# Changing a nanobody against Mini-ribonuclease 3

The target was Mini-ribonuclease 3 from Eubacteriales: MELFKNINADYKTLNSLALAFIGDTIFDLLTRGMIVAEGNAPVNKMHKKAKSIVNATSQSKMYSAIEDMLSEEELAVLKRGRNAKSHTSAKNQSIVDYRRATGVEALFGYLYLKGEYERIEELFNIGLNEIGEKNEEKTR

The starting nanobody, with residues numbered sequentially along the chain: QVQLVESGGGLVQAEGSLRLSCLVSGDIFRISAMGWYRQAPGKQREFVARISSIGNTKYADSVRGRFTISKDNSKKTLYLQMGSLQPEDTAVYYCRLISFSSYWGQGTQVTVSS

Predicted structure:
Amino acid sequence: MELFKNINADYKTLNSLALAFIGDTIFDLLTRGMIVAEGNAPVNKMHKKAKSIVNATSQSKMYSAIEDMLSEEELAVLKRGRNAKSHTSAKNQSIVDYRRATGVEALFGYLYLKGEYERIEELFNIGLNEIGEKNEEKTR
Amino acid sequence: QVQLVESGGGLVQAEGSLRLSCLVSGDIFRISAMGWYRQAPGKQREFVARISSIGNTKYADSVRGRFTISKDNSKKTLYLQMGSLQPEDTAVYYCRLISFSSYWGQGTQVTVSS
């Protein structure tokens, strides 16, 4: 995943909201890549599945799923993103979920700009696996 | 193709120990999180332990302090060291490699007699 290798951004000095800005795109790319890798399906079903994953509630669950699997450096990035001041959360959404989702996106943006592509994929898979297991338990 | 082969299960008395192994074929082993799951008769499969590529671990509350998960990248082998075993630990234990397509082993039986 060496997109934009000529981007000269200093991941150490970008603020958390800037990291989340690019991390949102990285998370969405991984989500859509996974959906396409499952094979052909009606496009409306693919969009619906992407929406079920790329949202504050799911990303807040992702936060919980990966929190204990992070290095000290990664955990610091996650928590700074969660604590970042933002007043853009939509009404009727949990502010806790929105902030935790921002933390996940900031972490993904940080790791992407750092070049840790395999680590991003690993964390994404851990998070989706844990969310998927909980959903399977409900349907069994 | 990624294949996972568990071994090391068996019959053991309560308070005993076992070490499970899971040999993984394929280059994806090094970069993937891995875990152990178990299924007792008549119950749902449950999480036991997980380890990330950088060595962070997570345990189910029921096994914390008694079980230790580890990886050996050079041998492409995942381990579960099980100590202070109790009859409630009796189950089929499954190795899992966590990826987009998640891979499972066929399982190894652990039976703990009282």

All structures and binding outcomes here are computed predictions, with no affinity measurements behind them.

Trial 1. A33S+N56M gave a predicted loss against the starting design. In CDR1, the binder's Ala33 had rested against the target's Glu122 and Ile126 and hydrogen-bonded to Glu122 through its backbone. In CDR2, Asn56 had lain against the target's Met69 and bonded to the backbone of Leu70. Serine brings a polar group to a partly greasy spot, and methionine cannot repeat asparagine's hydrogen bond. Either may have hurt, but the variant could not be placed reliably on the target, and the starting design was kept.

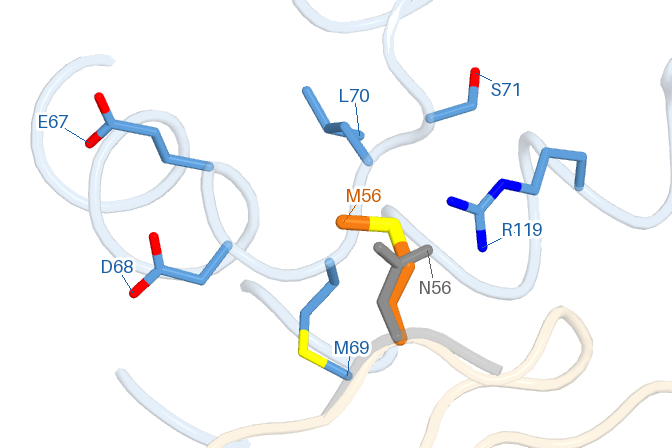
N56M, overlaid on the earlier pose near the target's Asp68, Met69 and Leu70, with the old side chain in gray, the new one in orange and target residues in blue. Throughout, dashed lines are the polar contacts of just the one model drawn; the text counts only contacts that most of the models share.

Trial 2. R50K+S53G, both in CDR2, also came out as a predicted loss and was dropped. The binder's Arg50 had lain across the target's Met69 and Ile126 and formed a salt bridge with Glu130, while Ser53 had held the target's Glu122 through both backbone and side chain. Lysine keeps the charge but lacks arginine's broad, flat tip, and glycine has no hydroxyl to offer. No dependable binding mode emerged to show which mattered more.

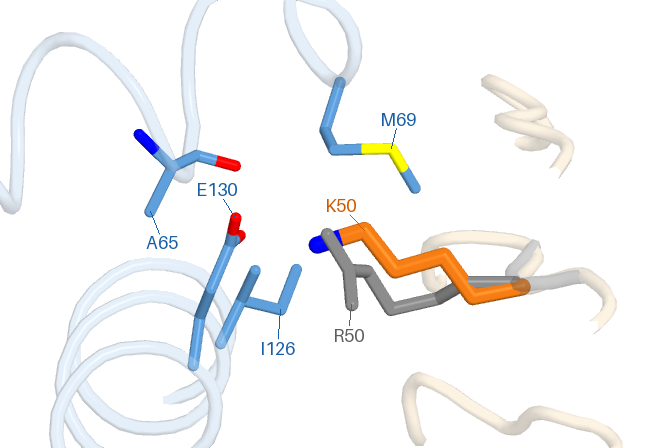
R50K, overlaid on the earlier pose beside the target's Met69, Ile126 and Glu130.

Trial 3. S32R+F100Y produced a large predicted gain and became the best design so far. In CDR1, Ser32 had only grazed the target's Glu122, whereas Arg32 formed a salt bridge with Glu121. In CDR3, Tyr100 kept phenylalanine's packing against the target's Met34, Glu121, Phe124 and Asn125, along with the backbone hydrogen bond to Asn125, and added a hydrogen bond to Glu121. Both new side chains thus gave the same carboxylate a partner, which plausibly explains the gain, though their shares cannot be separated. The binder's framework residue Tyr37 lost its bond to the target's Asn129.

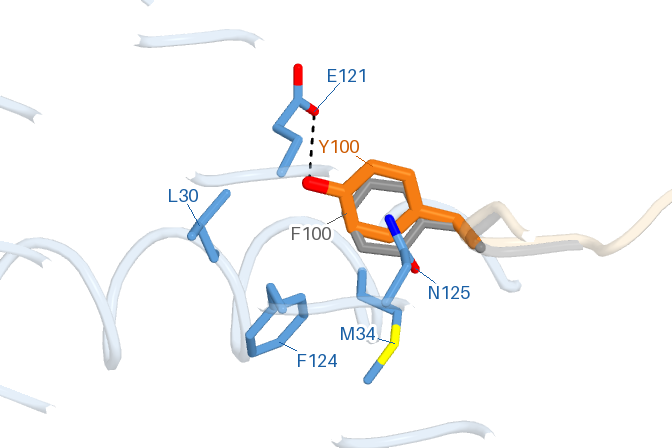
F100Y among the target's Leu30, Met34, Glu121, Phe124 and Asn125.

Trial 4. With S53D+Y100M, the result was a large predicted loss against the new best design, which was retained. Aspartate put a negative charge where the binder's Ser53 had bonded to the target's Glu122, inviting repulsion. Methionine removed the ring and hydroxyl that Tyr100 had presented to the target around Met34 and Glu121. The complex was too uncertain to confirm either explanation.

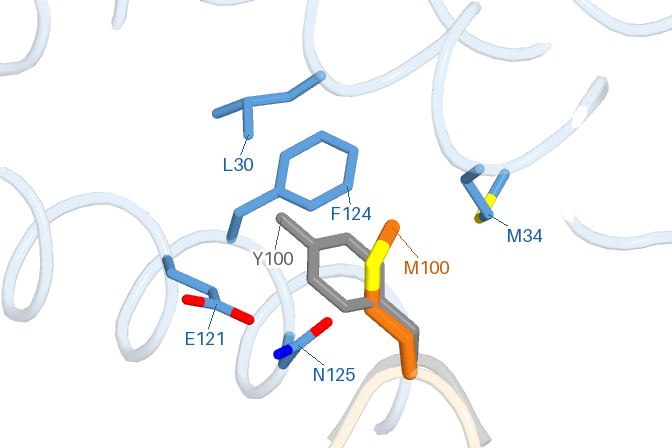
Y100M beside the target's Met34, Glu121, Phe124 and Asn125.

Trial 5. S53L+I98H was rejected with a large predicted loss. Leucine is bulkier than the binder's Ser53 and cannot reproduce its side-chain hydrogen bond to the target's Glu122. In CDR3, histidine put a polar ring where Ile98 had packed against the target's Asn125 and Asn129. Either could have spoiled the fit, and the modelling found no convincing arrangement for the pair of proteins.

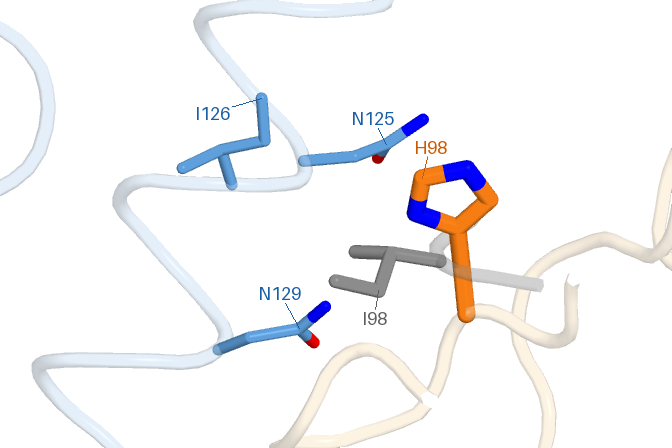
I98H near the target's Asn125, Ile126 and Asn129.

Trial 6. I54V+N56G brought a predicted gain, and both CDR2 changes were carried forward. Val54 kept isoleucine's contacts with the target's Ser71 and Arg119 and added Leu70. Gly56 only brushed the target's Asp68 and Met69, giving up asparagine's packing on Met69, but the binder's Ser52 now lay against that methionine and hydrogen-bonded to its backbone. Smaller residues may have let CDR2 settle closer to this stretch of the target. Elsewhere, the binder's Tyr37 and Arg96 lost packing against the target's Glu133 and Asn129, respectively.

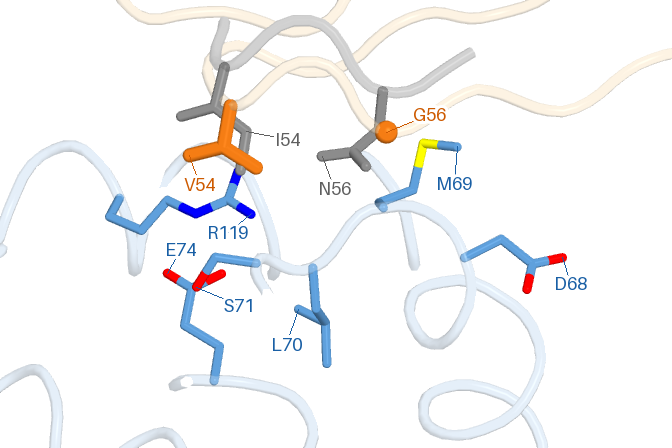
I54V+N56G along the target's Asp68, Met69, Leu70, Ser71 and Arg119.

Trial 7. A large predicted loss followed S53R+R96S, so neither change was kept. Arginine might seem a natural partner for the target's Glu122, but it is far longer than the binder's Ser53 and may not fit where the backbone already bonds to that glutamate. At the base of CDR3, Arg96 had made a hydrogen bond to the target's Asn129 and a salt bridge with Glu133, and serine is uncharged and probably too short to reach. With no trustworthy pose, the cause stayed unresolved.

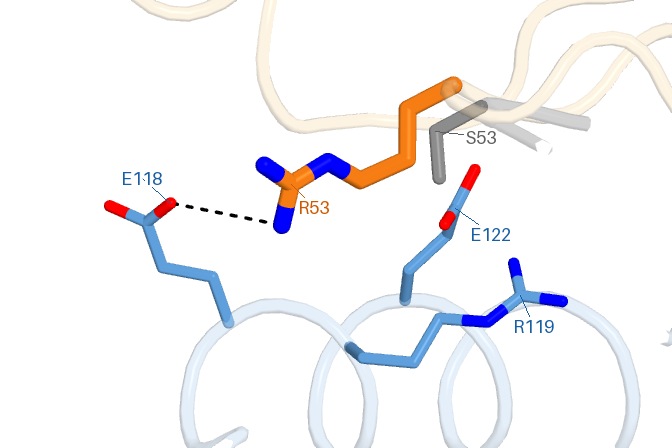
S53R near the target's Glu118, Arg119 and Glu122.

Trial 8. R32P+Y100M left predicted binding about level, and the best design so far stood. The binder's Arg32 had by now been forming salt bridges with the target's Glu118 and Glu121, while Pro32 simply packed on Glu122. Met100 retained only the contact with the target's Met34. The binder's Ile31 lost its contact with Glu118, but its Arg30 picked up a salt bridge there, perhaps compensating in part. Since Y100M was tolerated here, S53D became the likelier cause of the loss in trial 4, although the surrounding sequence differed.

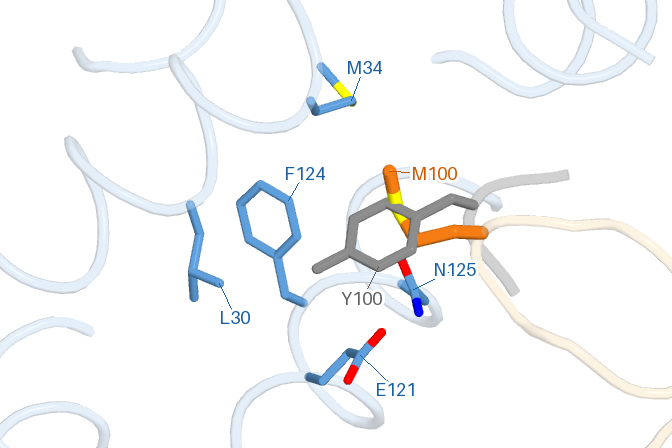
Y100M with the target's Leu30, Met34, Glu121, Phe124 and Asn125.

Trial 9. S53E+T57H ended in a large predicted loss and was discarded. Glutamate replaced the binder's hydrogen-bonding Ser53 with a longer side chain carrying the same charge as the target's Glu122. Histidine added bulk in CDR2 where Thr57 had only skimmed the target's Asp68 and Met69. The variant could not be positioned with confidence, but every replacement of Ser53 up to this point had accompanied a loss, which pointed toward that position.

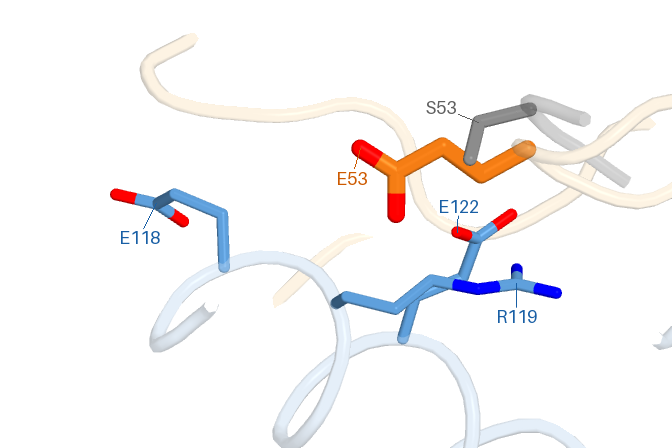
S53E, overlaid on the earlier pose near the target's Glu118, Arg119 and Glu122.

Trial 10. For R32Q+Y100M, there was no clear predicted gain or loss, and the pair was not adopted. Gln32 gave up arginine's salt bridges to the target's Glu118 and Glu121 and only grazed Glu122. Met100 again packed on the target's Met34 alone, and the binder's Val54 lost contact with the target's Ser71. The contacts do not explain why shedding so much cost so little. They do suggest that this version of the design could manage without Arg32's charge and Tyr100's ring.

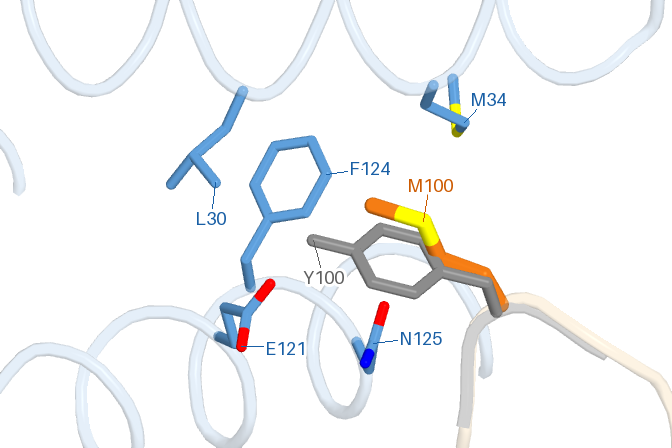
Y100M next to the target's Met34, with Glu121, Phe124 and Asn125 also drawn.

Trial 11. R50M+V54W registered a large predicted loss and went no further. Methionine could in principle mimic the packing of the binder's Arg50 on the target's Met69, but not its salt bridge with Glu130. Tryptophan is much larger than Val54 and may have crowded the target's Leu70, Ser71 and Arg119. Both readings are tentative, because no reliable complex was obtained.

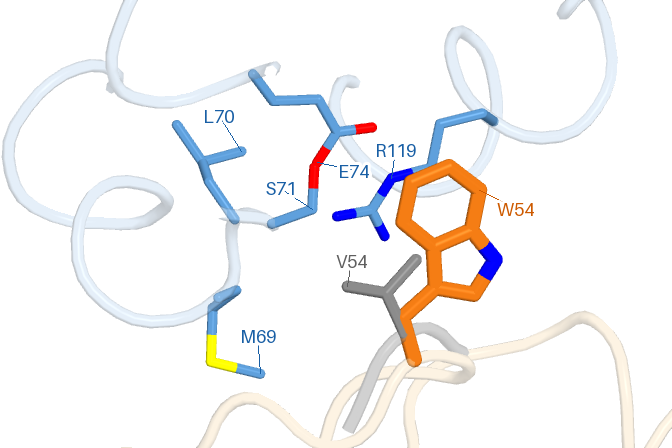
V54W beside the target's Leu70, Ser71, Glu74 and Arg119.

Trial 12. R96Q+S102N, both in CDR3, yielded a predicted gain and became the best design so far. Gln96 kept arginine's hydrogen bond to the target's Asn129 while giving up the salt bridge with Glu133. Ser102 had made no steady contact, but Asn102 also bonded to Asn129. Amides can both donate and accept hydrogen bonds, so a pair of them plausibly suits this asparagine. The gain came even though the binder's Arg32 and Lys58 lost salt bridges to the target's Glu118 and Glu130, respectively.

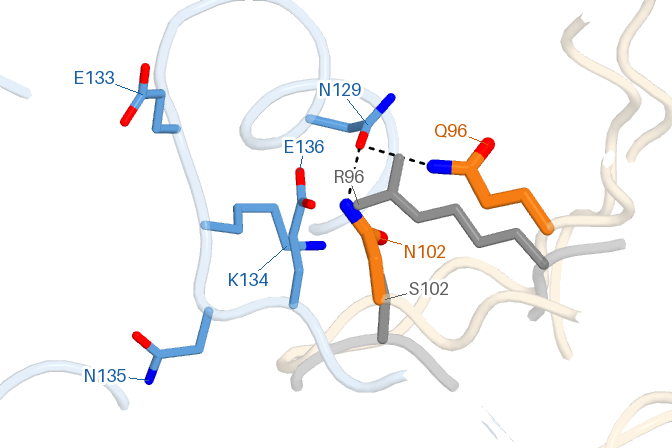
R96Q+S102N near the target's Asn129, Glu133 and Lys134.

Trial 13. I98V+Y103F made little predicted difference and was set aside. In CDR3, Val98 kept isoleucine's packing on the target's Asn125 and added Ile126, so a slightly smaller branched side chain seemed to serve equally well. Neither tyrosine nor phenylalanine at binder position 103 touched the target consistently. The binder's Lys58 regained its salt bridge with the target's Glu130, without evident benefit.

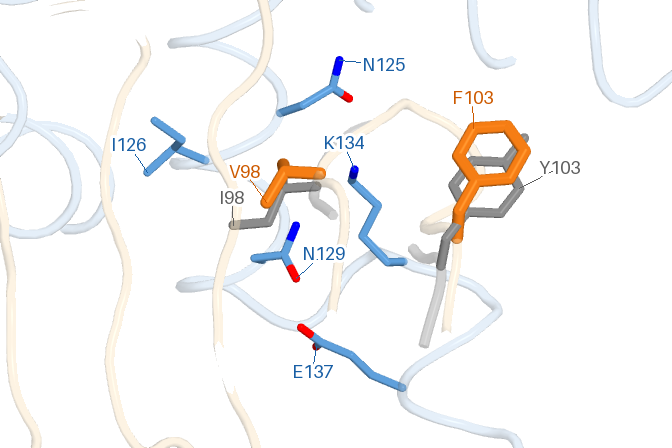
I98V+Y103F with the target's Asn125, Ile126, Asn129, Lys134 and Glu137.

Trial 14. G56E+Y100D led to a large predicted loss and was not kept. Asp100 lost all of tyrosine's contacts with the target's Met34, Glu121, Phe124 and Asn125, making only a backbone hydrogen bond to Lys134. A short, negative side chain is probably a poor match for a hydrophobic patch bordered by glutamate, where methionine had been tolerated. Glu56 packed on the target's Met69 and Leu70, but the binder's Val54 lost Leu70 and its Thr57 lost a backbone-to-backbone bond with the target's Asp68. New packing by the binder's Lys58 and Ile98 did not make up for these disruptions, either of which could have driven the loss.

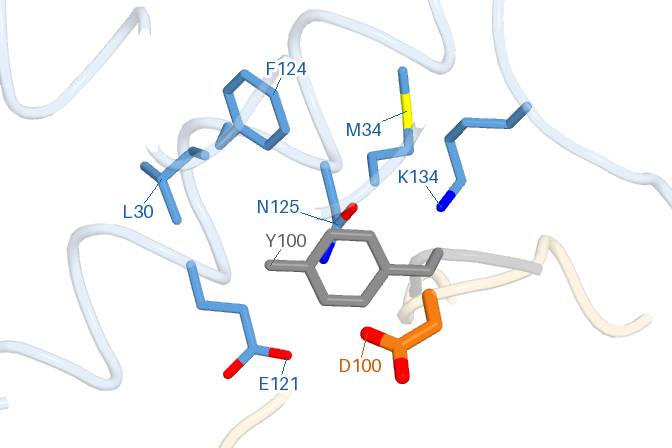
Y100D with the target's Met34, Glu121, Phe124, Asn125 and Lys134.

Trial 15. The outcome of R50K+N102L was a large predicted loss, leaving the best design so far in place. The binder's Arg50 had been packing on the target's Met69 without its earlier salt bridge, so its shape may have mattered more than the charge that lysine preserves. Leucine could not repeat the hydrogen bond from the binder's Asn102 to the target's Asn129. The variant's placement was too doubtful to tell these effects apart.

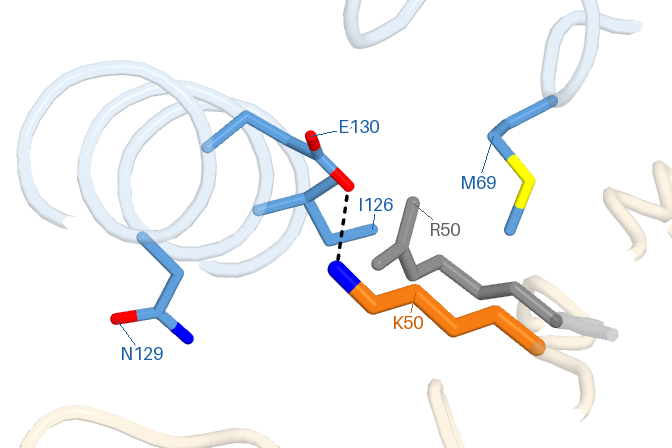
R50K near the target's Met69, Ile126, Asn129 and Glu130.

Trial 16. S99G+S101T was about even in predicted binding and was not carried forward. In CDR3, Ser99 had made only glancing contact with the target's Asn125, while Gly99 formed a backbone hydrogen bond to Lys134. Thr101 packed on the target's Glu137, where serine had had no steady partner. Both new contacts lay near the target's charged C-terminal end, which may be too mobile to offer much grip.

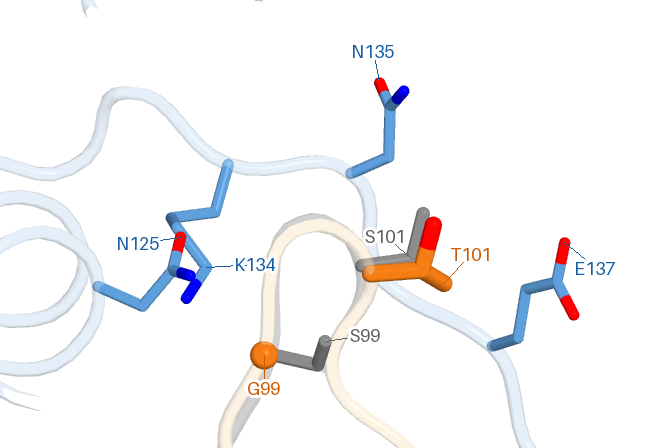
S99G+S101T near the target's Asn125, Lys134, Asn135 and Glu137.

The best design overall came from trial 12 and carried S32R+I54V+N56G+R96Q+F100Y+S102N. It showed a large predicted gain over the start, with a confidently modelled interface.

Its sequence was: QVQLVESGGGLVQAEGSLRLSCLVSGDIFRIRAMGWYRQAPGKQREFVARISSVGGTKYADSVRGRFTISKDNSKKTLYLQMGSLQPEDTAVYYCQLISYSNYWGQGTQVTVSS

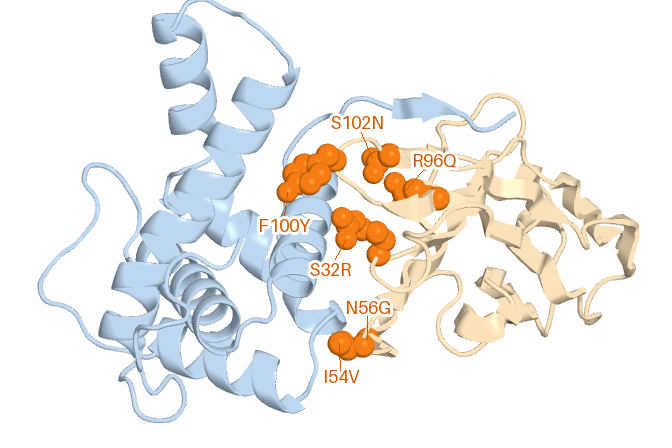
The final complex, with the target in pale blue, the binder in pale orange and the side chains that differ from the start as orange spheres.

The predictions favor a binder that grips the target's helical stretch from Glu118 to Asn129 together with the segment from Asp68 to Leu70. At the target's Glu122, they favor hydrogen bonds from the binder's Ala33 backbone and a small hydroxyl-bearing residue at 53. Glycine, aspartate, glutamate, leucine and arginine at 53 all accompanied losses, though always alongside a second change. Near the target's Met69 and Leu70, they favor keeping Arg50 and Ser52 and using compact residues, Val54 and Gly56, with Thr57 bonding backbone to backbone with the target's Asp68.

In CDR3, the predictions favor a hydrophobic or aromatic side chain at 100 against the target's Met34, with tyrosine making the fullest set of contacts and methionine tolerated. Isoleucine or valine suits position 98 against the target's Asn125, and amides at 96 and 102 suit its Asn129. Salt bridges from binder positions 32, 58 and 96 appeared dispensable. As far as paired changes can show, the things to avoid are replacing Ser53 or Arg50, adding bulk at 54 or 56, and placing a negative charge at 100.